# Designing a nanobody against a periplasmic alpha-amylase

The target is a periplasmic alpha-amylase from Bacteroidota, possibly a single domain of it.

Target sequence: MARPLVIENTVGDATLRSFMNWNDYENNTETQSILKHWQKLGRFRANHPAIGAGVHNMILETPYLFTRSFEKGDFKDVVMVGLNYPEGEKTIDVSGVFSNGAKIRDAYSGVLSEVINDEISIKSSDSVLLLEQI

Starting nanobody, numbered sequentially along the chain: QVQLVESGGGLVQAGGSLRLSCAASGRDIIIDLIGWFRQAPGKERDIVAAIIVFRNKTYYADSVKGRFTISRDNAKNTVYLQMNSLKPEDTAVYYCNAISFDLDTDRILESWGQGTQVTVSS

This is the structural model for those sequences.
């Protein structure tokens, strides 16, 4: 049986526990995977004021791809977020967001790419992309 | 908040099929888990099937394996439960449920649909 998940500011804590309990019938790997998933999202938000305070701009509806941009004085932060991507190789049009030659990391998978002809390629099994210039 | 709207319930003969739908809204919210629970009269609400969205992986309760199929249509932002070979013991109110992460507030949220009745007659 999975231990209670302590998550700050959650709603419906008892029902979230029901989701975590069904994972125990398969194994505890899924409990660890969702904790890691939330940690990646939280860390990315903490590292990028563009997420919480930036301007939203949708690029694609399906799969859902958008930018968040934040500028204050000389500080600039721009990220791209992709949701609901199928697993495997993902080709992302980054024109107008990241310049050719820029080094890009998907903070979710850890995969690195370089912008070539306004595109990057990220090969991962994940459905989430958290793209940042490094 | 994610809003969930279910449809597709009804009355069906044993051995028949139904397809439930759950339309999810929340484009700026990351859906982490989405799936189906059911509650029969006098019983607790139990999980039926789920999609672990961030891993592209499905889960099924033992009682429905091989008979039910959960799938997701990202273009319509909709999750389906195809229920085949229905039995009287599948009679229940079926609820869609989602666990999501709100990027704007760093909060984990849970949402439920209103429920849809499935009745399987002998």
């Amino acid at each position: 049986m999975a231990r209670p998940l302590v998550i700050e500011n959650t709603v419906g804590d008892a029902t979230l526990r029901s989701f975590m309990n069904w994972n125990d019938y398969e194994n505890n790997t899924e409990t660890q995977s969702i904790l890691k998933h939330w940690q990646k999202l939280g860390r990315f938000r903490a590292n990028h004021p563009a997420i919480g305070a930036g301007v939203h701009n949708m690029i694609l509806e399906t799969p859902y791809l958008f930018t968040r941009s934040f500028e204050k004085g000389d500080f600039k932060d721009v990220v791209m977020v992709g949701l609901n991507y199928p697993e495997g190789e993902k080709t992302i049009d980054v024109s107008g967001v990241f310049s050719n030659g820029a080094k890009i990391r998907d903070a979710y998978s850890g995969v690195l790419s370089e912008v070539i002809n306004d595109e990057i390629s990220i090969k991962s099994s994940d459905s989430v992309l958290l793209l940042e210039q490094i | 908040q994610v809003q969930l709207v279910e449809s597709g319930g009804g009355l069906v003969q044993a051995g028949g099929s139904l397809r439930l739908s759950c339309a999810a809204s929340g484009r700026d919210i990351i859906i982490d888990l989405i799936g189906w629970f059911r509650q029969a009269p006098g019983k607790e609400r139990d999980i039926v099937a789920a999609i672990i969205v961030f891993r592209n992986k499905t889960y099924y309760a033992d009682s429905v394996k091989g008979r039910f199929t959960i799938s997701r249509d990202n273009a319509k932002n909709t999750v389906y439960l195809q229920m085949n070979s229905l039995k009287p013991e599948d009679t229940a109110v079926y609820y869609c449920n989602a666990i999501s992460f709100d990027l704007d507030t760093d909060r984990i949220l849970e949402s439920w649909g209103q429920g849809t009745q499935v009745t399987v007659s002998s």

All structures and binding outcomes here are computational predictions, not assay results.

## Variant 1

True or false: L33N would cost the binder some of its binding to the target. True, a large loss is predicted. In CDR1, L33 rests against the target's helical residues F19 and I34, whereas the variant has no reliable placement. A polar amide probably suits this hydrophobic patch poorly. The starting design stays.

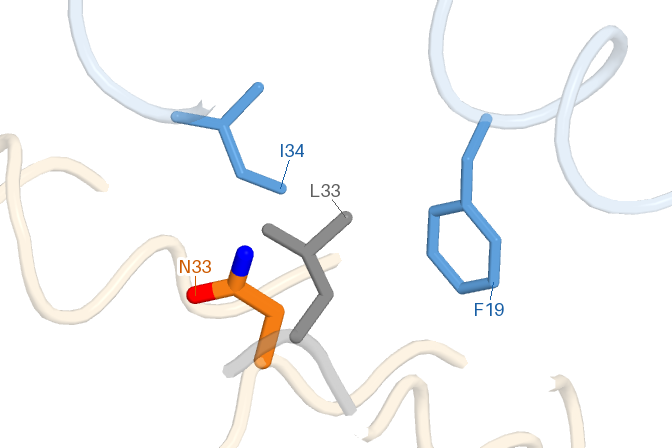
L33N laid onto the starting pose near F19 and I34, with the old side chain gray, the new one orange and target residues blue. Throughout, dashed lines are the polar contacts of just the one model drawn; the discussion ignores those that don't recur across predictions.

## Variant 2

If we introduced L33I/F101Y, should we expect the binder to improve? Yes, improvement is expected. I33 keeps the hydrophobic contact with target I34 but leaves F19, while Y101 in CDR3 lies against target W38 and L41, as phenylalanine did. The binder shifts, and its R107 and I108 form a salt bridge and a backbone hydrogen bond, respectively, with target E8. Neither mutation can be credited alone, but together they give the best design so far.

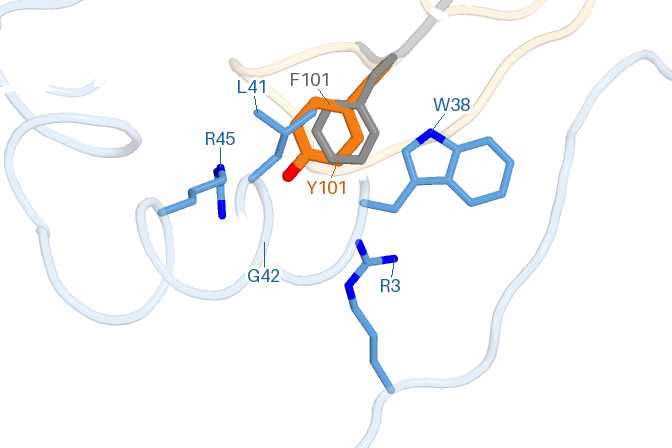
F101Y with target W38, L41, G42 and R45.

## Variant 3

Evaluate N97S/L103V: better binder, worse binder, or equivalent? Much worse, by prediction. Both mutations lie in CDR3. V103 keeps the backbone hydrogen bond to target R45 and the contact with I51, but loses F66 and V81. S97 meets target F19, and the binder shifts. Valine may be too short to reach the target's strands, though S97 could share the blame. Both are dropped.

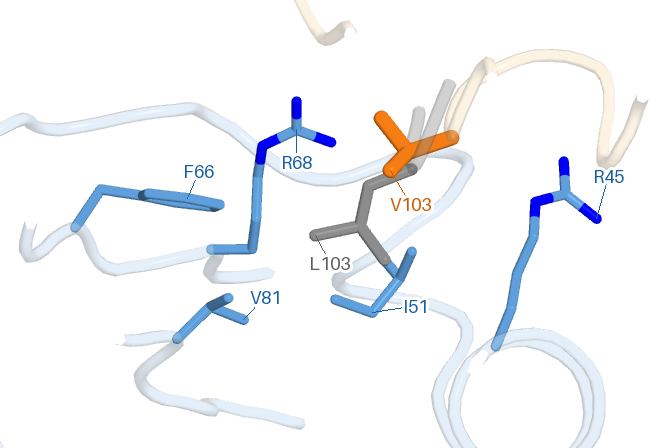
L103V with target R45, I51, F66, R68 and V81.

## Variant 4

Does the D106G variant retain less affinity for the target than the best design so far? No, it is predicted to hold more. D106 in CDR3 contacts target R45 and forms a salt bridge with R3, while glycine only grazes L5 and R45. Nearby, binder I108 gains target L5 and binder E110 hydrogen-bonds to T15, though it loses E8 and T10. A smaller, more flexible residue may let the loop settle, outweighing the lost salt bridge. D106G is carried forward.

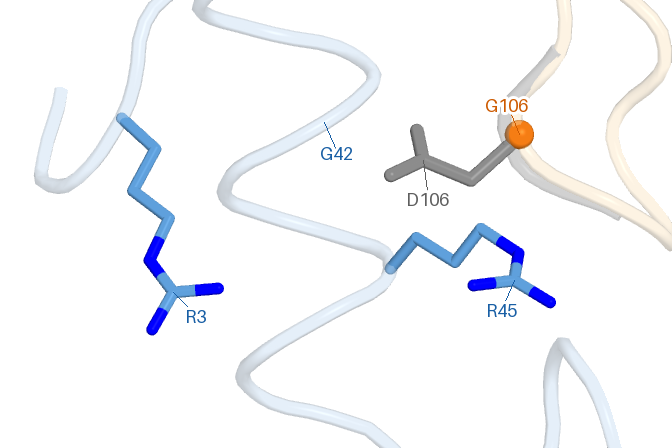
D106G with target R3, G42 and R45.

## Variant 5

Relative to the best design so far, would I30L/Y59R be expected to raise or lower binding? Neither; binding would likely be unchanged. L30 in CDR1 keeps target L41 and L83 and adds V128. R59 in CDR2 still lies against target W22 and adds a hydrogen bond to Y25. The extra contacts bring no evident benefit, and the pair is not kept.

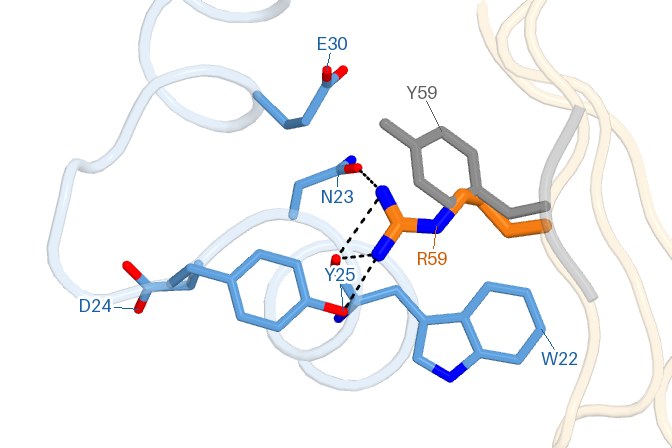
Y59R with target W22, Y25 and E30.

## Variant 6

True or false: R27G/D32N would cost the binder some of its binding. True, binding is predicted to fall. In CDR1, G27 gives up arginine's faint contact with target M58 and Y64. N32 preserves the hydrogen bonds to target H37 and W38 but no longer packs against W38. That loss, or a loop loosened by glycine, might be responsible. Both mutations are discarded.

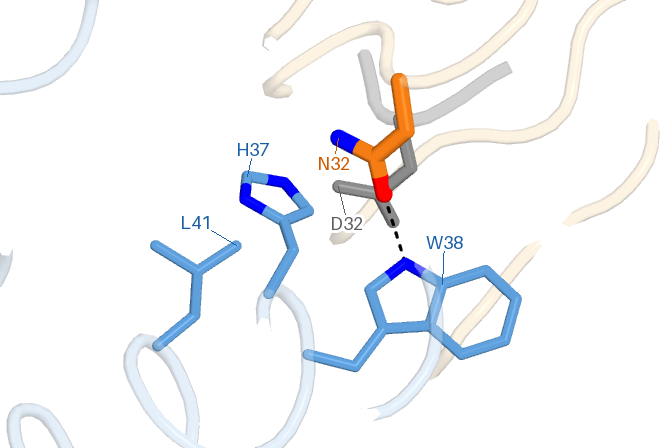
D32N with target H37, W38 and L41.

## Variant 7

If we introduced E110H, should we expect the binder to improve? No, expect no meaningful change. Histidine at this CDR3 position still touches target T15 but loses the hydrogen bond to it and the contact with D13. Removing an acid from beside D13 may offset those losses. E110 stays.

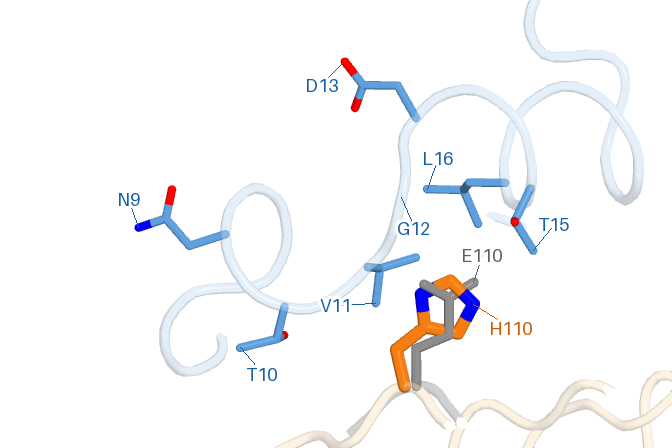
E110H with target D13, T15 and L16.

## Variant 8

Evaluate Y59V: better binder, worse binder, or equivalent? Equivalent, as modelled. Valine meets target W22 just as tyrosine does. Since arginine also manages this, the contact seems to need some nonpolar surface, but not a ring. Y59 remains.

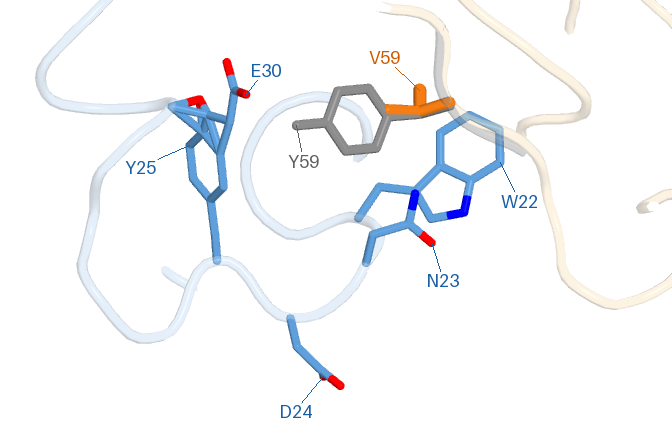
Y59V with target W22, Y25 and E30.

## Variant 9

Does the R107H variant retain less affinity than the best design so far? No, its predicted affinity is about the same. This CDR3 mutation exchanges a salt bridge with target E8 for contact with V6, suggesting that the charge pair is dispensable. R107 is left in place.

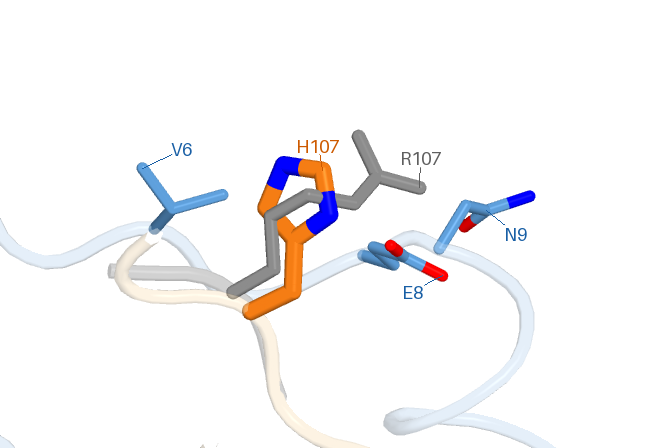
R107H with target V6, E8 and N9.

## Variant 10

Would D32E/G35N be expected to raise or lower binding relative to the best design so far? Lower it, most likely. E32 holds on to target H37 but loses both the hydrogen bond and the packing with W38, perhaps because its longer side chain misplaces the carboxylate. Binder position 35 makes no lasting target contact either way, though replacing its glycine could disturb the nanobody itself. Neither mutation is kept.

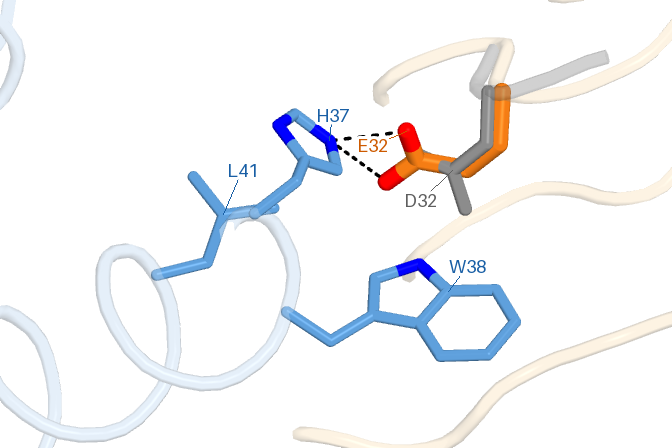
D32E with target H37, W38 and L41.

## Variant 11

True or false: G106Y would cost the binder some of its binding. True, and the computed loss is large. Tyrosine presses against target R45, which glycine only brushes, and binder E110 loses its hydrogen bond to T15. With glycine outperforming both aspartate and tyrosine, this position probably needs room or backbone freedom more than contact. G106 stays.

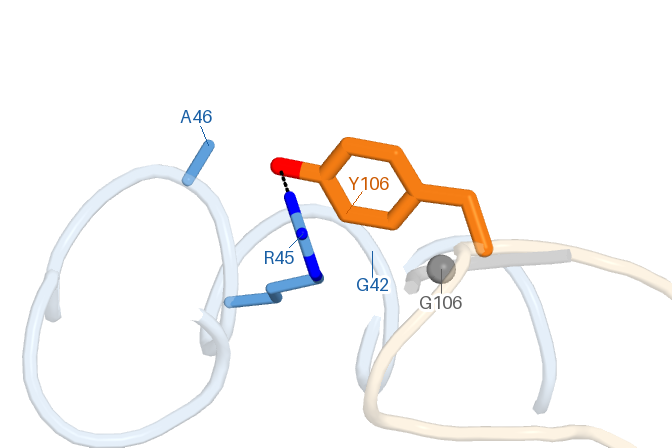
G106Y with target G42, R45 and A46.

## Variant 12

If we introduced R55L, should we expect the binder to improve? No, little change is expected. Leucine in CDR2 keeps the contact with target S33 but gives up the salt bridge to E30, which binder I52 now touches. Exposed salt bridges often contribute little because water competes for the charges, and that may apply here. R55 remains.

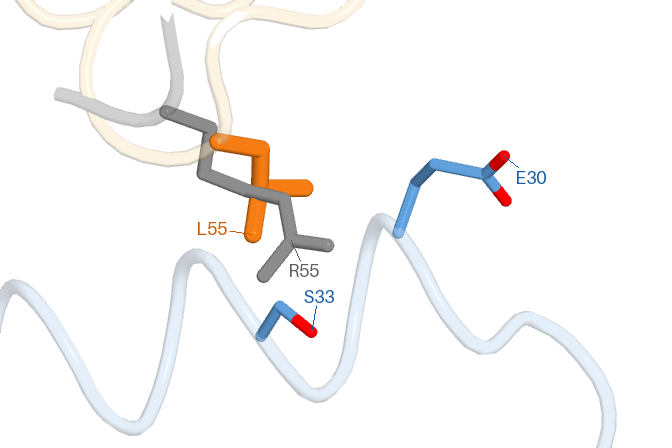
R55L with target E30 and S33.

## Variant 13

Evaluate L103M: better binder, worse binder, or equivalent? The prediction is equivalent. Methionine keeps the backbone hydrogen bond to target R45 and the contact with F66, while losing I51. Leucine and methionine both reach F66 and valine does not, which suggests that length matters. L103 stays.

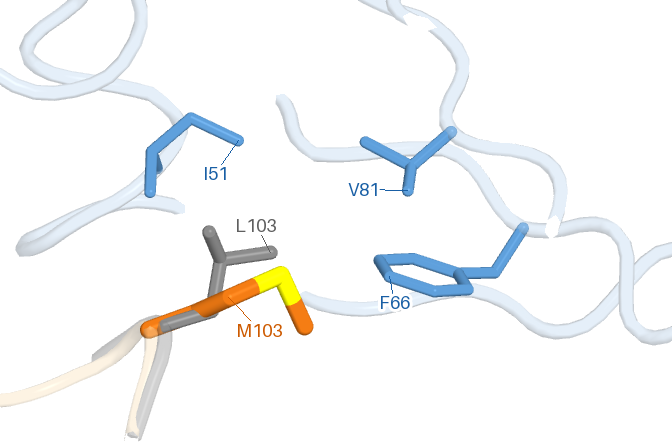
L103M with target I51, F66 and V81.

## Variant 14

Does the D32R/N56Q variant retain less affinity than the best design so far? Yes, far less is predicted. The variant finds no dependable binding position. Binder N56 in CDR2 only skims target E87 and S125, whereas D32 hydrogen-bonds to H37 and W38. A bulky, positive arginine in that spot is the likelier cause, although it is not tested alone. The pair is dropped.

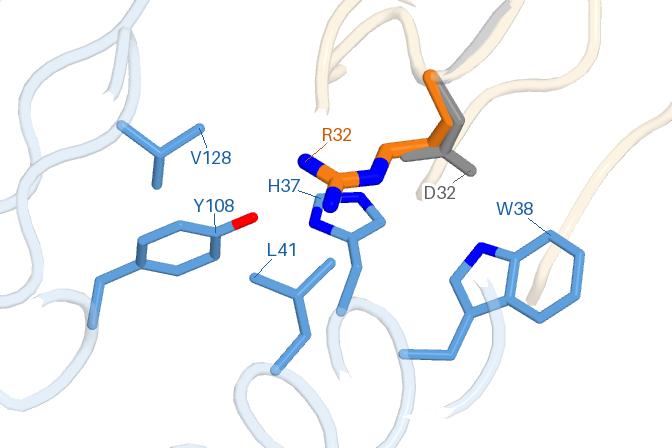
D32R laid onto the earlier design's pose, with target H37, W38, L41, Y108 and V128.

## Variant 15

Would D28S/D32S be expected to raise or lower binding relative to the best design so far? Raise it, most likely. In CDR1, S28 replaces a salt bridge to target R68 with a hydrogen bond. S32 keeps both hydrogen bonds to target H37 and W38 and still packs against W38. Binder R27 gains contact with target H56 and a backbone hydrogen bond to Y64, despite nearing the positive R68. Serines may preserve the polar contacts without the cost of burying charge, though their separate effects are unknown. This becomes the best design so far.

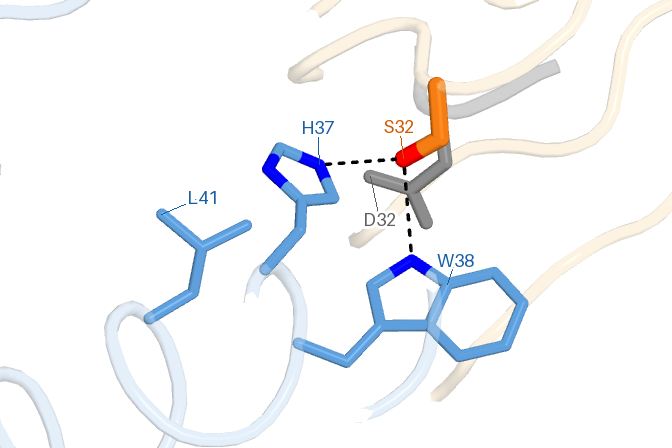
D32S with target H37, W38 and L41.

## Variant 16

True or false: T105S/R107L would cost the binder some of its binding. False; predicted binding is retained. Serine, like threonine, only brushes target R45. R107 has no stable contact in the best design so far, and leucine merely grazes target P4. Binder I108 and E110 gain backbone hydrogen bonds to target L5 and R3, with no apparent net benefit. The mutations are not adopted.

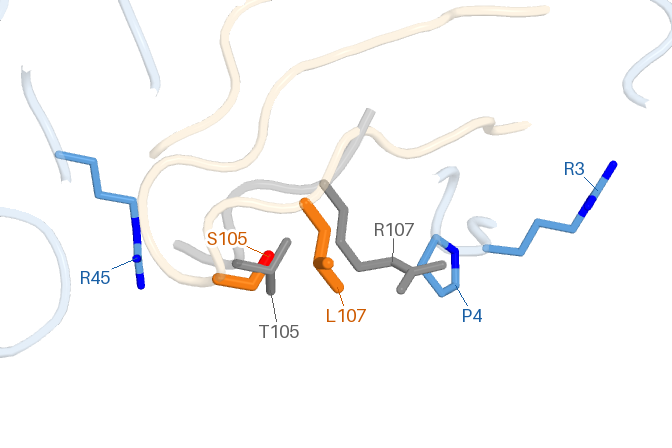
R107L and T105S with target R3, P4 and R45.

## Variant 17

If we introduced V53S/R107L, should we expect the binder to improve? No, expect about the same binding. V53 in CDR2 has no persistent contact, and serine only just reaches target S127. Position 107 stays clear of the target. Both sites appear peripheral, and neither mutation is kept.

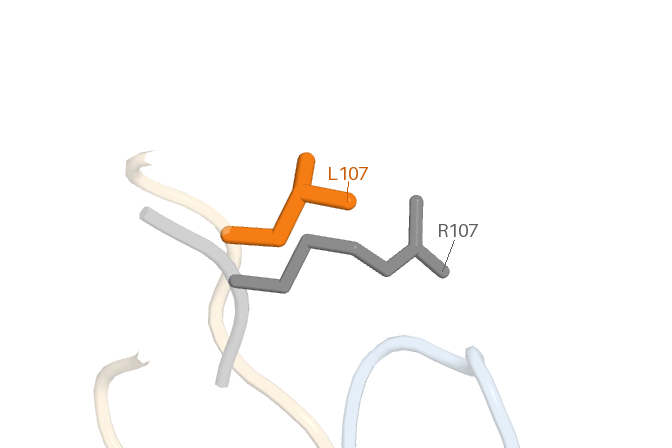
R107L, with no target residue close enough to draw.

## What the predictions favor

The best design overall is variant 15, which carries D28S/D32S/L33I/F101Y/D106G. It is predicted to bind far better than the starting nanobody, with a confidently modelled interface.

Final sequence: QVQLVESGGGLVQAGGSLRLSCAASGRSIIISIIGWFRQAPGKERDIVAAIIVFRNKTYYADSVKGRFTISRDNAKNTVYLQMNSLKPEDTAVYYCNAISYDLDTGRILESWGQGTQVTVSS

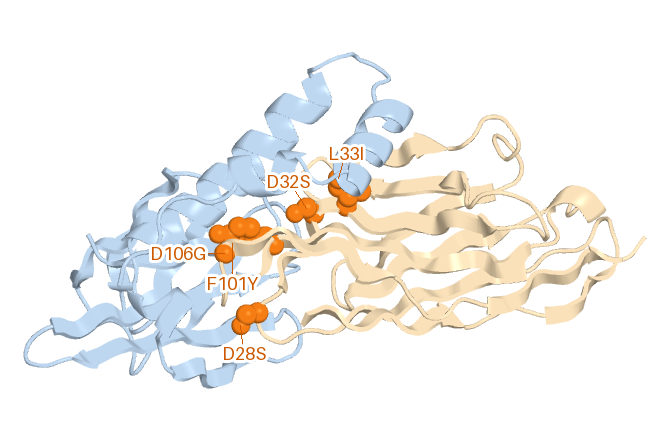
The final complex, with the target pale blue, the binder pale orange and side chains that differ from the start as orange spheres.

The predictions favor hydrophobic coverage of the target's helices and neighboring strands. That means aliphatic side chains at binder position 30, against L41 and L83, and at 33, near F19 and I34. Position 101 puts an aromatic ring against W38 and L41, and 103 suits leucine or methionine, with its backbone bonded to R45. Binder F54, I99 and D104 also carry the interface, the last pairing with target R68, but are never varied.

Small residues are favored at three binder sites: glycine at 106, and the serine pair at 28 and 32, which hydrogen-bond to target R68 and to H37 and W38, respectively. Positions 55, 59, 107 and 110 tolerate the substitutions tried.

The clearest things to avoid are asparagine at 33 and tyrosine at 106. Valine at 103 and asparagine, glutamate or arginine at 32 also look unfavorable, though each appears only alongside a second mutation.